The target is UPF0235 protein A3E88_03555 from Legionellales bacterium RIFCSPHIGHO2_12_FULL_35_11.

Target sequence: MKSDLQLKIYLQPGAKKSEIVGKHGECVKIKVQSQPVDGKANEALINFLSEKFSIAKSSISITAGLKSRFKTICIKNCDEQCGIQIQKILNGEL

Starting nanobody, numbered sequentially rather than by an antibody scheme: EVQLVESGGGVVQPGGSLRLSCVASRISVEDNIMAWYRQTPGNQRDWLATIYTLGLTSYADSVKGRFTVSRDNAKNTVYLQMNSLRPEDTALYYCRDLNHNYWGQGTLVTVSS

Modelled complex:
């Protein structure tokens, strides 16, 4: 019943507007409006994903790549329907 | 018409590893949501892992950290890497195409000392 969704992201900070760019190898490329330093890009990413996916920030964690542009995101309590919904949003279908 | 053929099952001791393969025909694993399930006699099939078409994967809590789903688009194959195997992982393992609801015939994994 419980499941977690893992999302691999290539993060580009310093953008004028946060946006999902698209497929980048086995990752999704995301630009965030933030200073390109330390924890600010990570915070902007979590805020953006929370708003974009309409899920609580507490459900979102960075489980790998805290100091790397290549990040692994865990979204807690995301069942099959939730995963399909997020894939549609990432594809620009919602 | 669509065929999913699982392989790689066998007998392994507790703590061991196996990699299961699911070779698809007439569909592209790159363009479909693919999943792994397992079944023991007298029970329903249990969902284990899903690999989506974009950088997303999901796992049941019972296998998270031990099992990894992946794919090789050139070989049109989905894999399930199973590490730290336990006797309770003994089951028939199935690959599934979620977009079209096709199932493979299964491959047997036995974990015993």
């Amino acid at each position: 019943m419980k499941s977690d969704l893992q999302l691999k992201i290539y993060l580009q900070p310093g953008a004028k507007k946060s946006e999902i760019v698209g497929k980048h190898g086995e990752c999704v490329k995301i630009k965030v409006q933030s200073q390109p330093v330390d924890g600010k890009a990570n915070e902007a990413l979590i805020n953006f994903l929370s708003e974009k996916f309409s899920i609580a920030k507490s459900s979102i964690s960075i489980t790998a790549g805290l100091k790397s542009r290549f990040k692994t995101i865990c979204i807690k309590n995301c069942d099959e329907q939730c995963g399909i919904q997020i894939q549609k949003i990432l594809n620009g279908e919602l | 018409e669509v065929q999913l053929v699982e392989s790689g099952g066998g007998v392994v001791q507790p703590g061991g590893s196996l990699r299961l393969s699911c070779v698809a025909s007439r569909i592209s694993v790159e363009d479909n949501i693919m999943a792994w399930y397992r079944q023991t006699p007298g029970n329903q099939r249990d969902w284990l892992a899903t690999i989506y078409t974009l950088g997303l994967t999901s796992y049941a809590d019972s296998v998270k950290g031990r099992f990894t789903v992946s794919r090789d688009n050139a070989k049109n194959t989905v894999y399930l890497q199973m590490n730290s195997l336990r006797p309770e992982d003994t089951a028939l393992y199935y690959c599934r195409d979620l977009n079209h609801n096709y199932w493979g015939q299964g491959t047997l994994v036995t974990v015993s000392s």

All structures and binding changes here are computational predictions, not observations.

The binder's Y52, in CDR2, rests against target strand residue L5 and helix residues G83, I84 and Q87. What is the predicted verdict on Y52P? Very unfavourable, so the starting design remains the incumbent, the best so far. No reliable pose emerges. Proline removes the aromatic ring and constrains the backbone, and either could disrupt the fit.

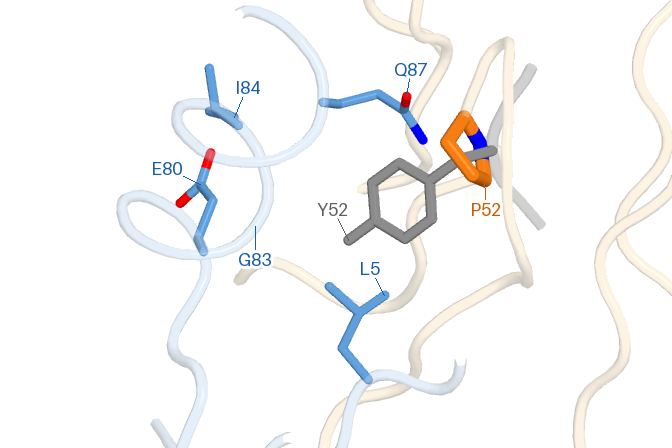
Binder mutation Y52P near target L5, G83, I84 and Q87, with the old side chain gray, the new one orange and target residues blue. Throughout, dashed lines are the polar contacts of just the one model drawn; some don't hold up in repeat predictions, and the text doesn't count them.

S58, also in CDR2, lies against target L5. Is the S58I design predicted to bind more strongly than the incumbent? No, more weakly. The model cannot place it with confidence, perhaps because a branched side chain is too bulky so close to the target strand.

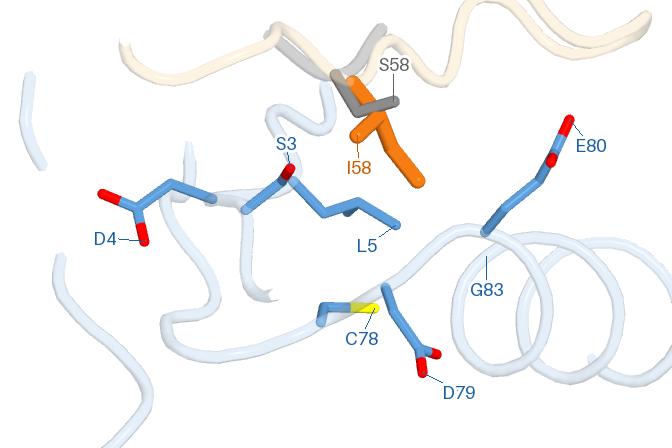
Binder mutation S58I near target S3, D4 and L5.

The binder's Y52 spans strand and helix, while G55 in CDR2 forms a backbone hydrogen bond with target K8. Does Y52H with G55D give better predicted affinity? No, far poorer, with no dependable pose. A smaller, more polar ring may pack badly, or aspartate may be repelled by target E26.

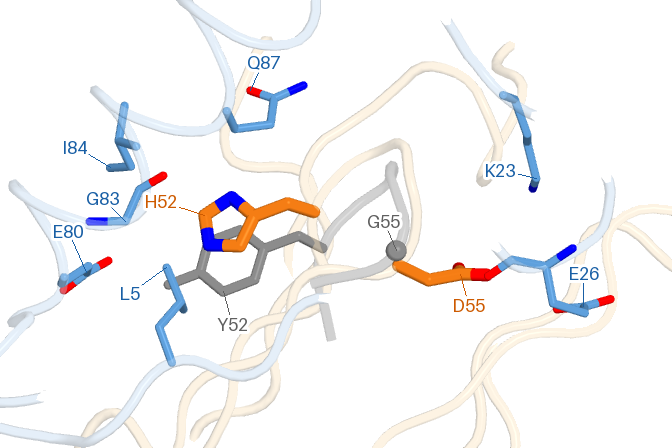
Binder mutations Y52H and G55D near target L5, E26, I84 and Q87.

Would S58G, removing the serine side chain that touches target L5, be a predicted step backward? No, a step forward, and it becomes the incumbent. Glycine only grazes target D4 and L5, while the binder's Y37, W47 and T50 gain hydrogen bonds to target E80, and its L56 loses target L90. Given the isoleucine result, less bulk here probably lets the binder settle against the helix.

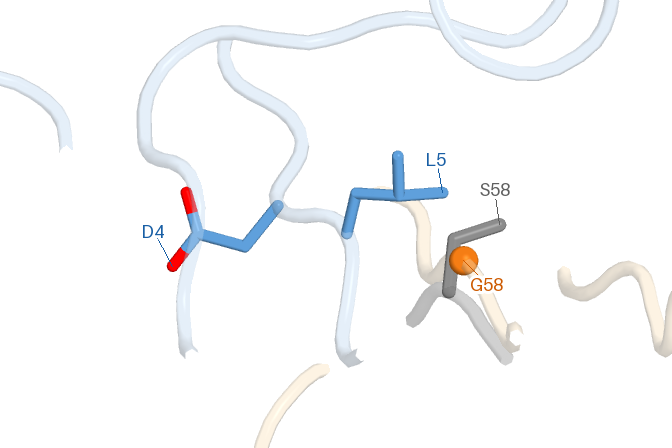
Binder mutation S58G near target D4 and L5.

The binder's G55 bonds to the backbone of target K8, and L98 in CDR3 brushes target E80 and I84. Would G55A with L98V be worth keeping? Yes, predicted binding improves, and both join the incumbent. A55 retains the bond and adds packing on target C27 and V28, whereas V98 just skims E80. Binder L54 gains a backbone bond to target Q87 and L56 regains L90, though the Y37 bond and L54's contact with target N91 go. The alanine methyl plausibly fills a small hollow, but neither mutation is tested alone.

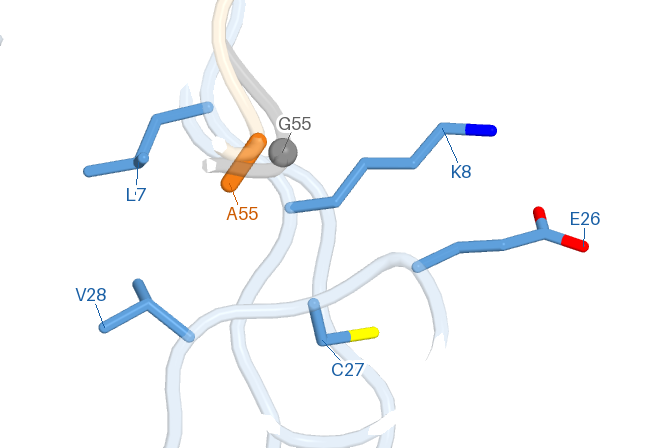
Binder mutation G55A near target K8, C27 and V28.

Besides packing, the binder's Y52 now hydrogen-bonds to the backbone of target E80; N99 in CDR3 has no lasting contact. How does Y52F with N99R rate? Neutral: predicted binding is flat, and the incumbent stays. F52 holds target G83, I84 and Q87 but loses L5 and the hydrogen bond, while R99 finds no steady partner. The ring seems to matter more than its hydroxyl.

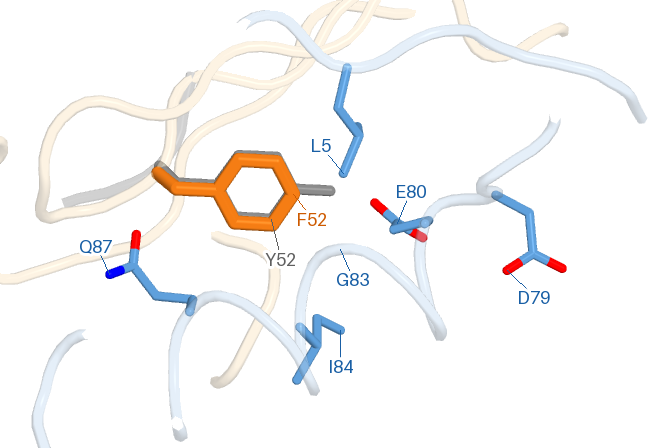
Binder mutation Y52F near target L5, E80, G83, I84 and Q87.

The binder's Y52 lies between target L5 and the helix, and R96 in CDR3 lightly touches target E80. Is the design with Y52H and R96K a stronger predicted binder? No, much weaker. H52 still packs on the helix and bonds to target Q87, but loses L5 and the E80 bond; K96 has no stable contact. Phenylalanine gave up the same contacts without apparent cost, so histidine's polarity or the loss of arginine may be responsible.

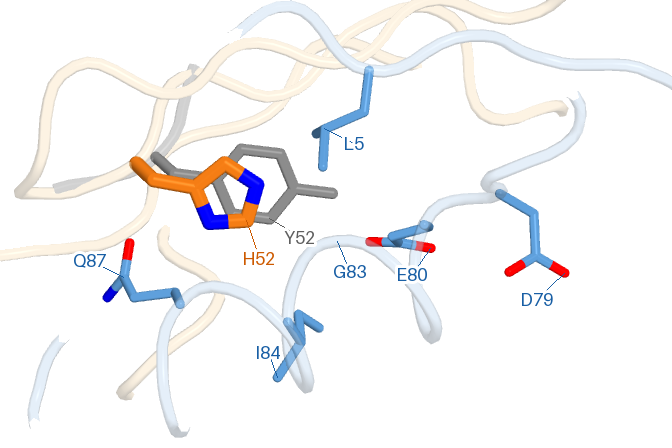
Binder mutation Y52H near target L5, E80, G83, I84 and Q87.

In CDR2, Y52 covers the target helix, L54 contacts target K23, Q87 and L90, and T57 pairs with the backbone of target Q6. Do Y52D, L54Y and T57Y improve predicted affinity? No, it is far poorer, and the pose is uncertain. Putting a charge against a largely nonpolar patch is a likely cause, though either new tyrosine could contribute.

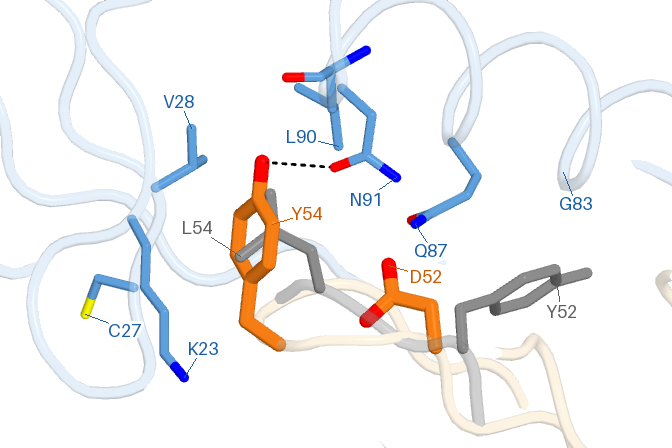
Binder mutations L54Y and Y52D near target K23, G83, Q87 and L90.

The binder's A55 bonds to target K8 and nestles against C27 and V28, while G58 grazes target D4 and L5. Would A55E with G58E set the design back? Yes, predicted binding worsens sharply, with no convincing pose. Both sites appear cramped, and the glutamates would bring negative charge near target E26 and D4.

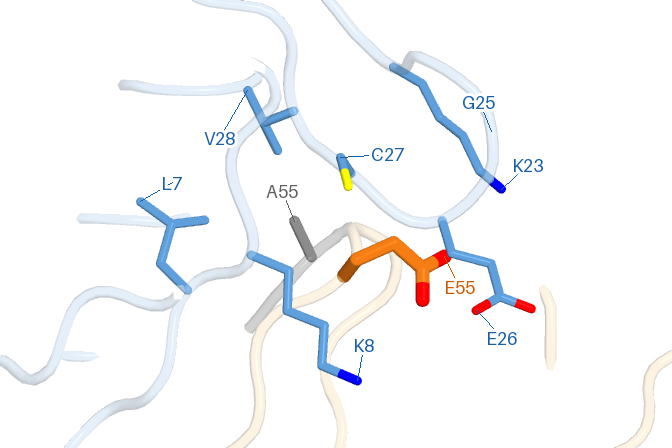
Binder mutation A55E near target K8, E26, C27 and V28.

The binder's T57 meets target Q6 backbone to backbone. Would T57I be worth adopting? Not especially; predicted binding barely changes, and it is set aside. The bond persists, and binder T50 gains packing on target E80. A main-chain interaction can plausibly tolerate this exchange of one branched side chain for another.

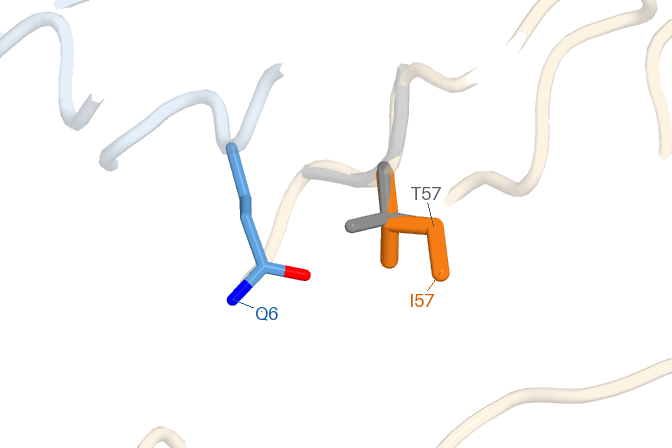
Binder mutation T57I beside target Q6.

Binder L56, in CDR2, sits between target strand residues L5 and L7 and helix residues I86, Q87 and L90. Nearby, Y52 covers the helix and T57 pairs with target Q6. What is the verdict on Y52S, L56I and T57F? Strongly unfavourable in the prediction, with no trustworthy pose. Losing the ring at 52 and reshaping 56 could both spoil the central packing, but the mutations cannot be separated.

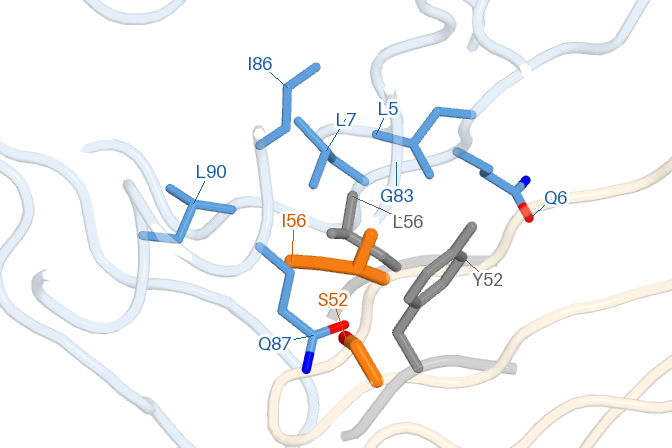
Binder mutations L56I and Y52S near target L5, L7, I86, Q87 and L90.

Y59, in CDR2, forms a backbone hydrogen bond with target D4. Is the Y59Q design expected to bind more strongly? No, equivalently, so the incumbent stands. Q59 keeps the bond, which may explain the tolerance. Binder L54 trades its bond to target Q87 for packing on V28, and binder K64 stops packing on D4.

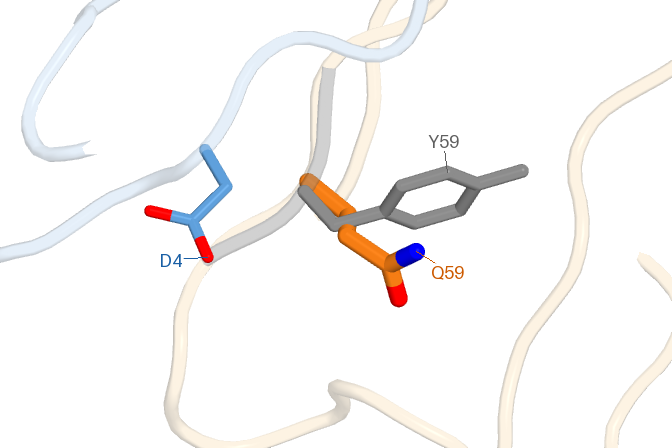
Binder mutation Y59Q beside target D4.

In CDR2, Y52 packs on target L5 and the helix, T53 bonds through its backbone to target Q87, and T57 pairs with target Q6. Do Y52H, T53N and T57S give better computed affinity? No, far poorer. H52 bonds to Q87 but loses target L5, I84 and the E80 bond. N53 merely brushes target Q87 and N91, while S57 keeps its pairing. A looser grip on the helix is the likely cost.

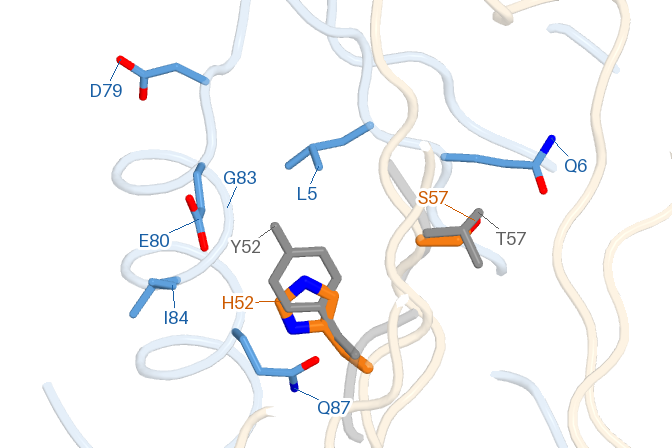
Binder mutations Y52H and T57S near target L5, Q6, I84 and Q87.

The binder's A55 packs on target C27 and V28 and bonds to K8, while Y59 pairs with target D4. Would A55Q with Y59N be a step backward? Yes, predicted binding worsens. Both backbone bonds survive, but Q55 leaves C27 and V28 for target E26. Since 59 tolerated a similar amide, an oversized residue at 55 is the likelier cause.

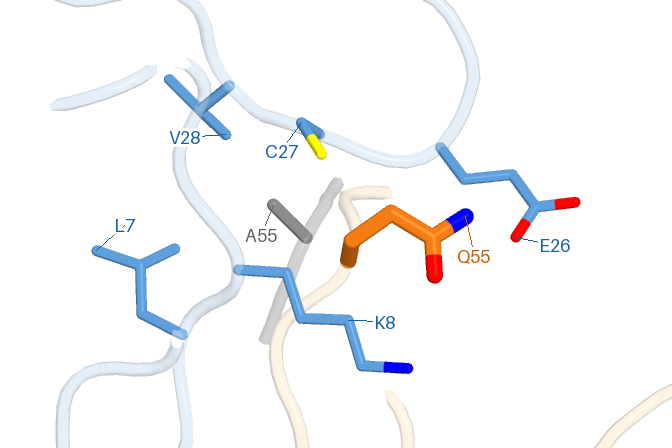
Binder mutation A55Q near target K8, E26, C27 and V28.

E30 in CDR1 now only brushes target K23, Y52 lies on the target helix, and Y59 pairs with target D4. Would E30D, Y52N and Y59L be worth keeping? No, predicted binding declines steeply, and no clear pose forms. Loss of the ring at 52 is the main suspect, although the other mutations may share the blame.

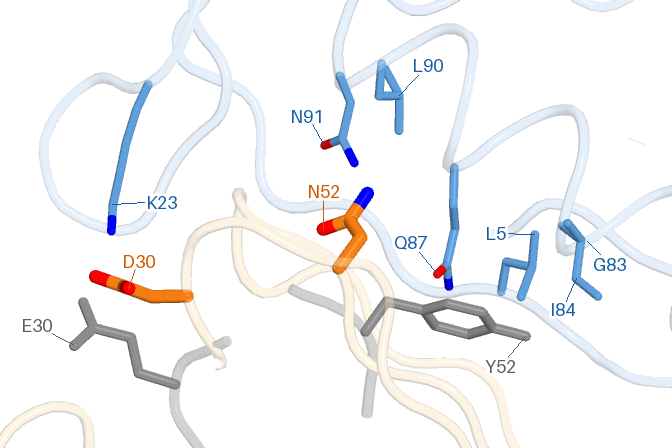
Binder mutations Y52N and E30D near target L5, K23, I84 and Q87.

The binder's T53 bonds to target Q87, L56 fills the groove between strand and helix, and R96 skims target E80. How do T53Y, L56V and R96M fare? Very unfavourably: predicted binding drops, and the model finds no firm placement. Valine may underfill the groove, tyrosine may crowd the helix, and methionine removes a positive charge near E80.

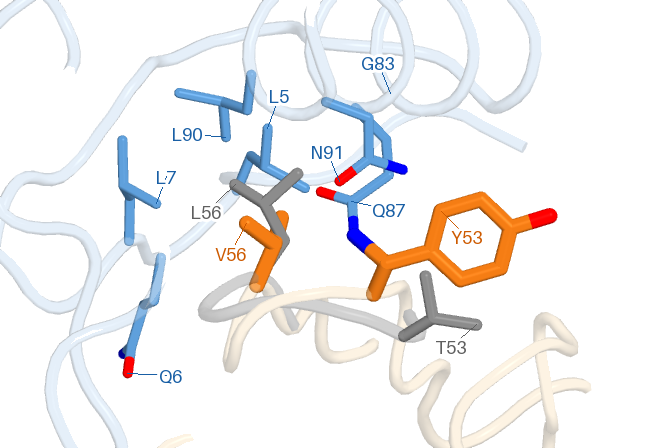
Binder mutations L56V and T53Y near target L5, L7, Q87 and L90.

The binder's L56 touches target L5, L7, I86, Q87 and L90. Is L56V alone predicted to bind more strongly than the incumbent? No, far more weakly. V56 retains only L5, and binder L54 loses its bond to Q87. Being hydrophobic is apparently insufficient here: the side chain must also reach the helix.

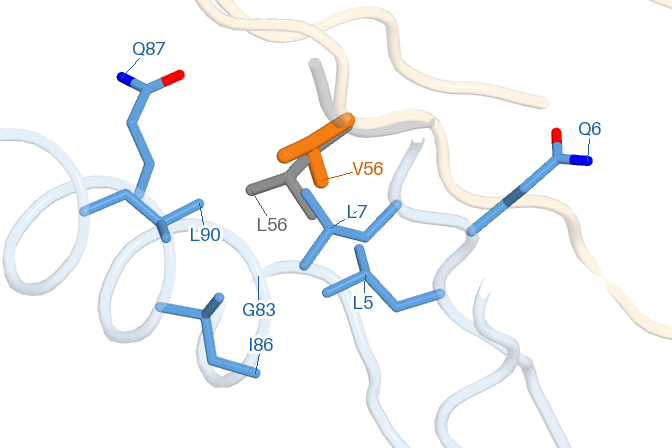
Binder mutation L56V near target L5, L7, I86, Q87 and L90.

The binder's L56 bridges that groove, while T57 and Y59 pair with target Q6 and D4. Do L56M, T57I and Y59F give better predicted affinity? Yes, and all three enter the incumbent. M56 keeps target L5, L7, I86 and Q87, exchanging L90 for G83, and both backbone pairings hold. Binder T50 gains packing on target E80, and L54 on V28 and Q87. Flexible methionine may fit the groove better. T57I was neutral alone, but the gain cannot be assigned to one mutation.

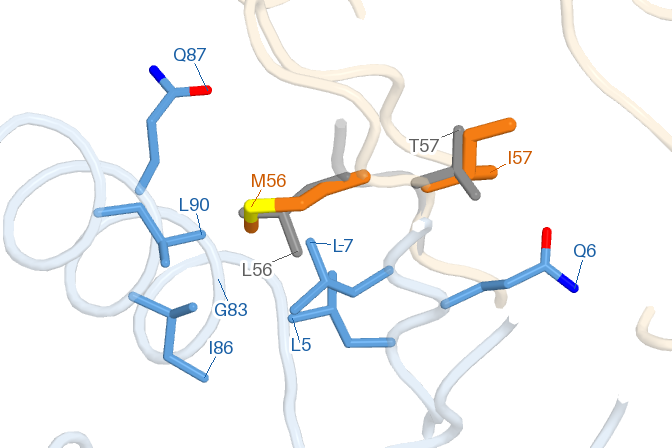
Binder mutations L56M and T57I near target L5, Q6, L7, G83 and I86.

The binder's M56 contacts target L5, L7, G83, I86 and Q87, while N99 has no steady partner. Would M56L with N99R be a step backward? Yes, predicted binding worsens, and the incumbent stays. Leucine swaps G83 for target L90, binder W47 and T50 lose interactions with target E80, and L54 loses its bond to Q87. R99 makes no lasting contact and appeared earlier in a neutral design, so the loss of methionine is the more probable reason.

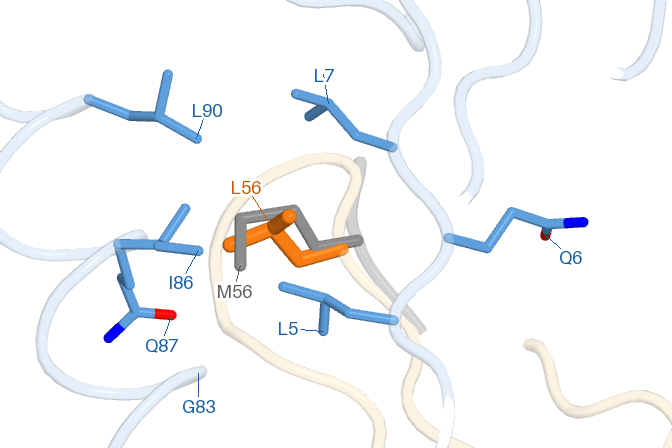
Binder mutation M56L near target L5, L7, G83, I86 and L90.

The best design carries G55A, L56M, T57I, S58G, Y59F and L98V, and is predicted to bind far better than the starting nanobody, with a confidently modelled interface.

Final sequence: EVQLVESGGGVVQPGGSLRLSCVASRISVEDNIMAWYRQTPGNQRDWLATIYTLAMIGFADSVKGRFTVSRDNAKNTVYLQMNSLRPEDTALYYCRDVNHNYWGQGTLVTVSS

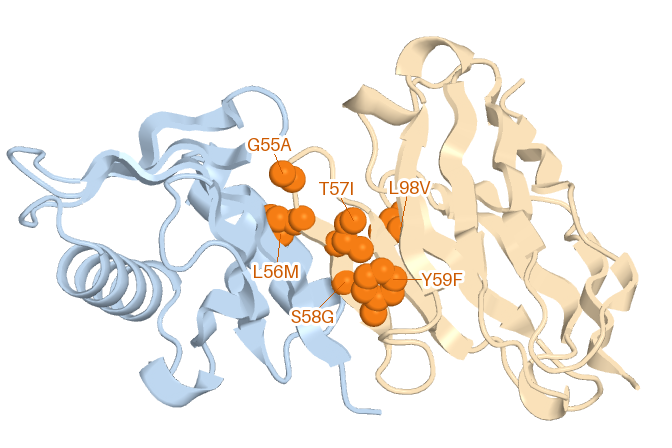
The final complex, with the target pale blue, the binder pale orange and side chains that differ from the start as orange spheres.

For this target, the predictions favor a CDR2 that pairs with a strand while packing against the neighbouring helix. The backbones of binder positions 55, 57 and 59 bond to target K8, Q6 and D4, and the side chains at 57 and 59 have some latitude. Position 56 needs a long hydrophobic residue in the groove, with methionine apparently ahead of leucine. Position 52 favors tyrosine or phenylalanine over target G83, I84 and Q87. Small residues suit 55 and 58, with alanine and glycine in the best design. Around this core, binder T53 and L54 hold target Q87, binder W47, T50 and R96 engage target E80, and binder K64 forms a salt bridge with target D4.

The predictions argue against valine at 56, bulk at 58 and proline at 52. They also discourage small or polar replacements at 52 and larger or acidic ones at 55, although those were tried only alongside other mutations.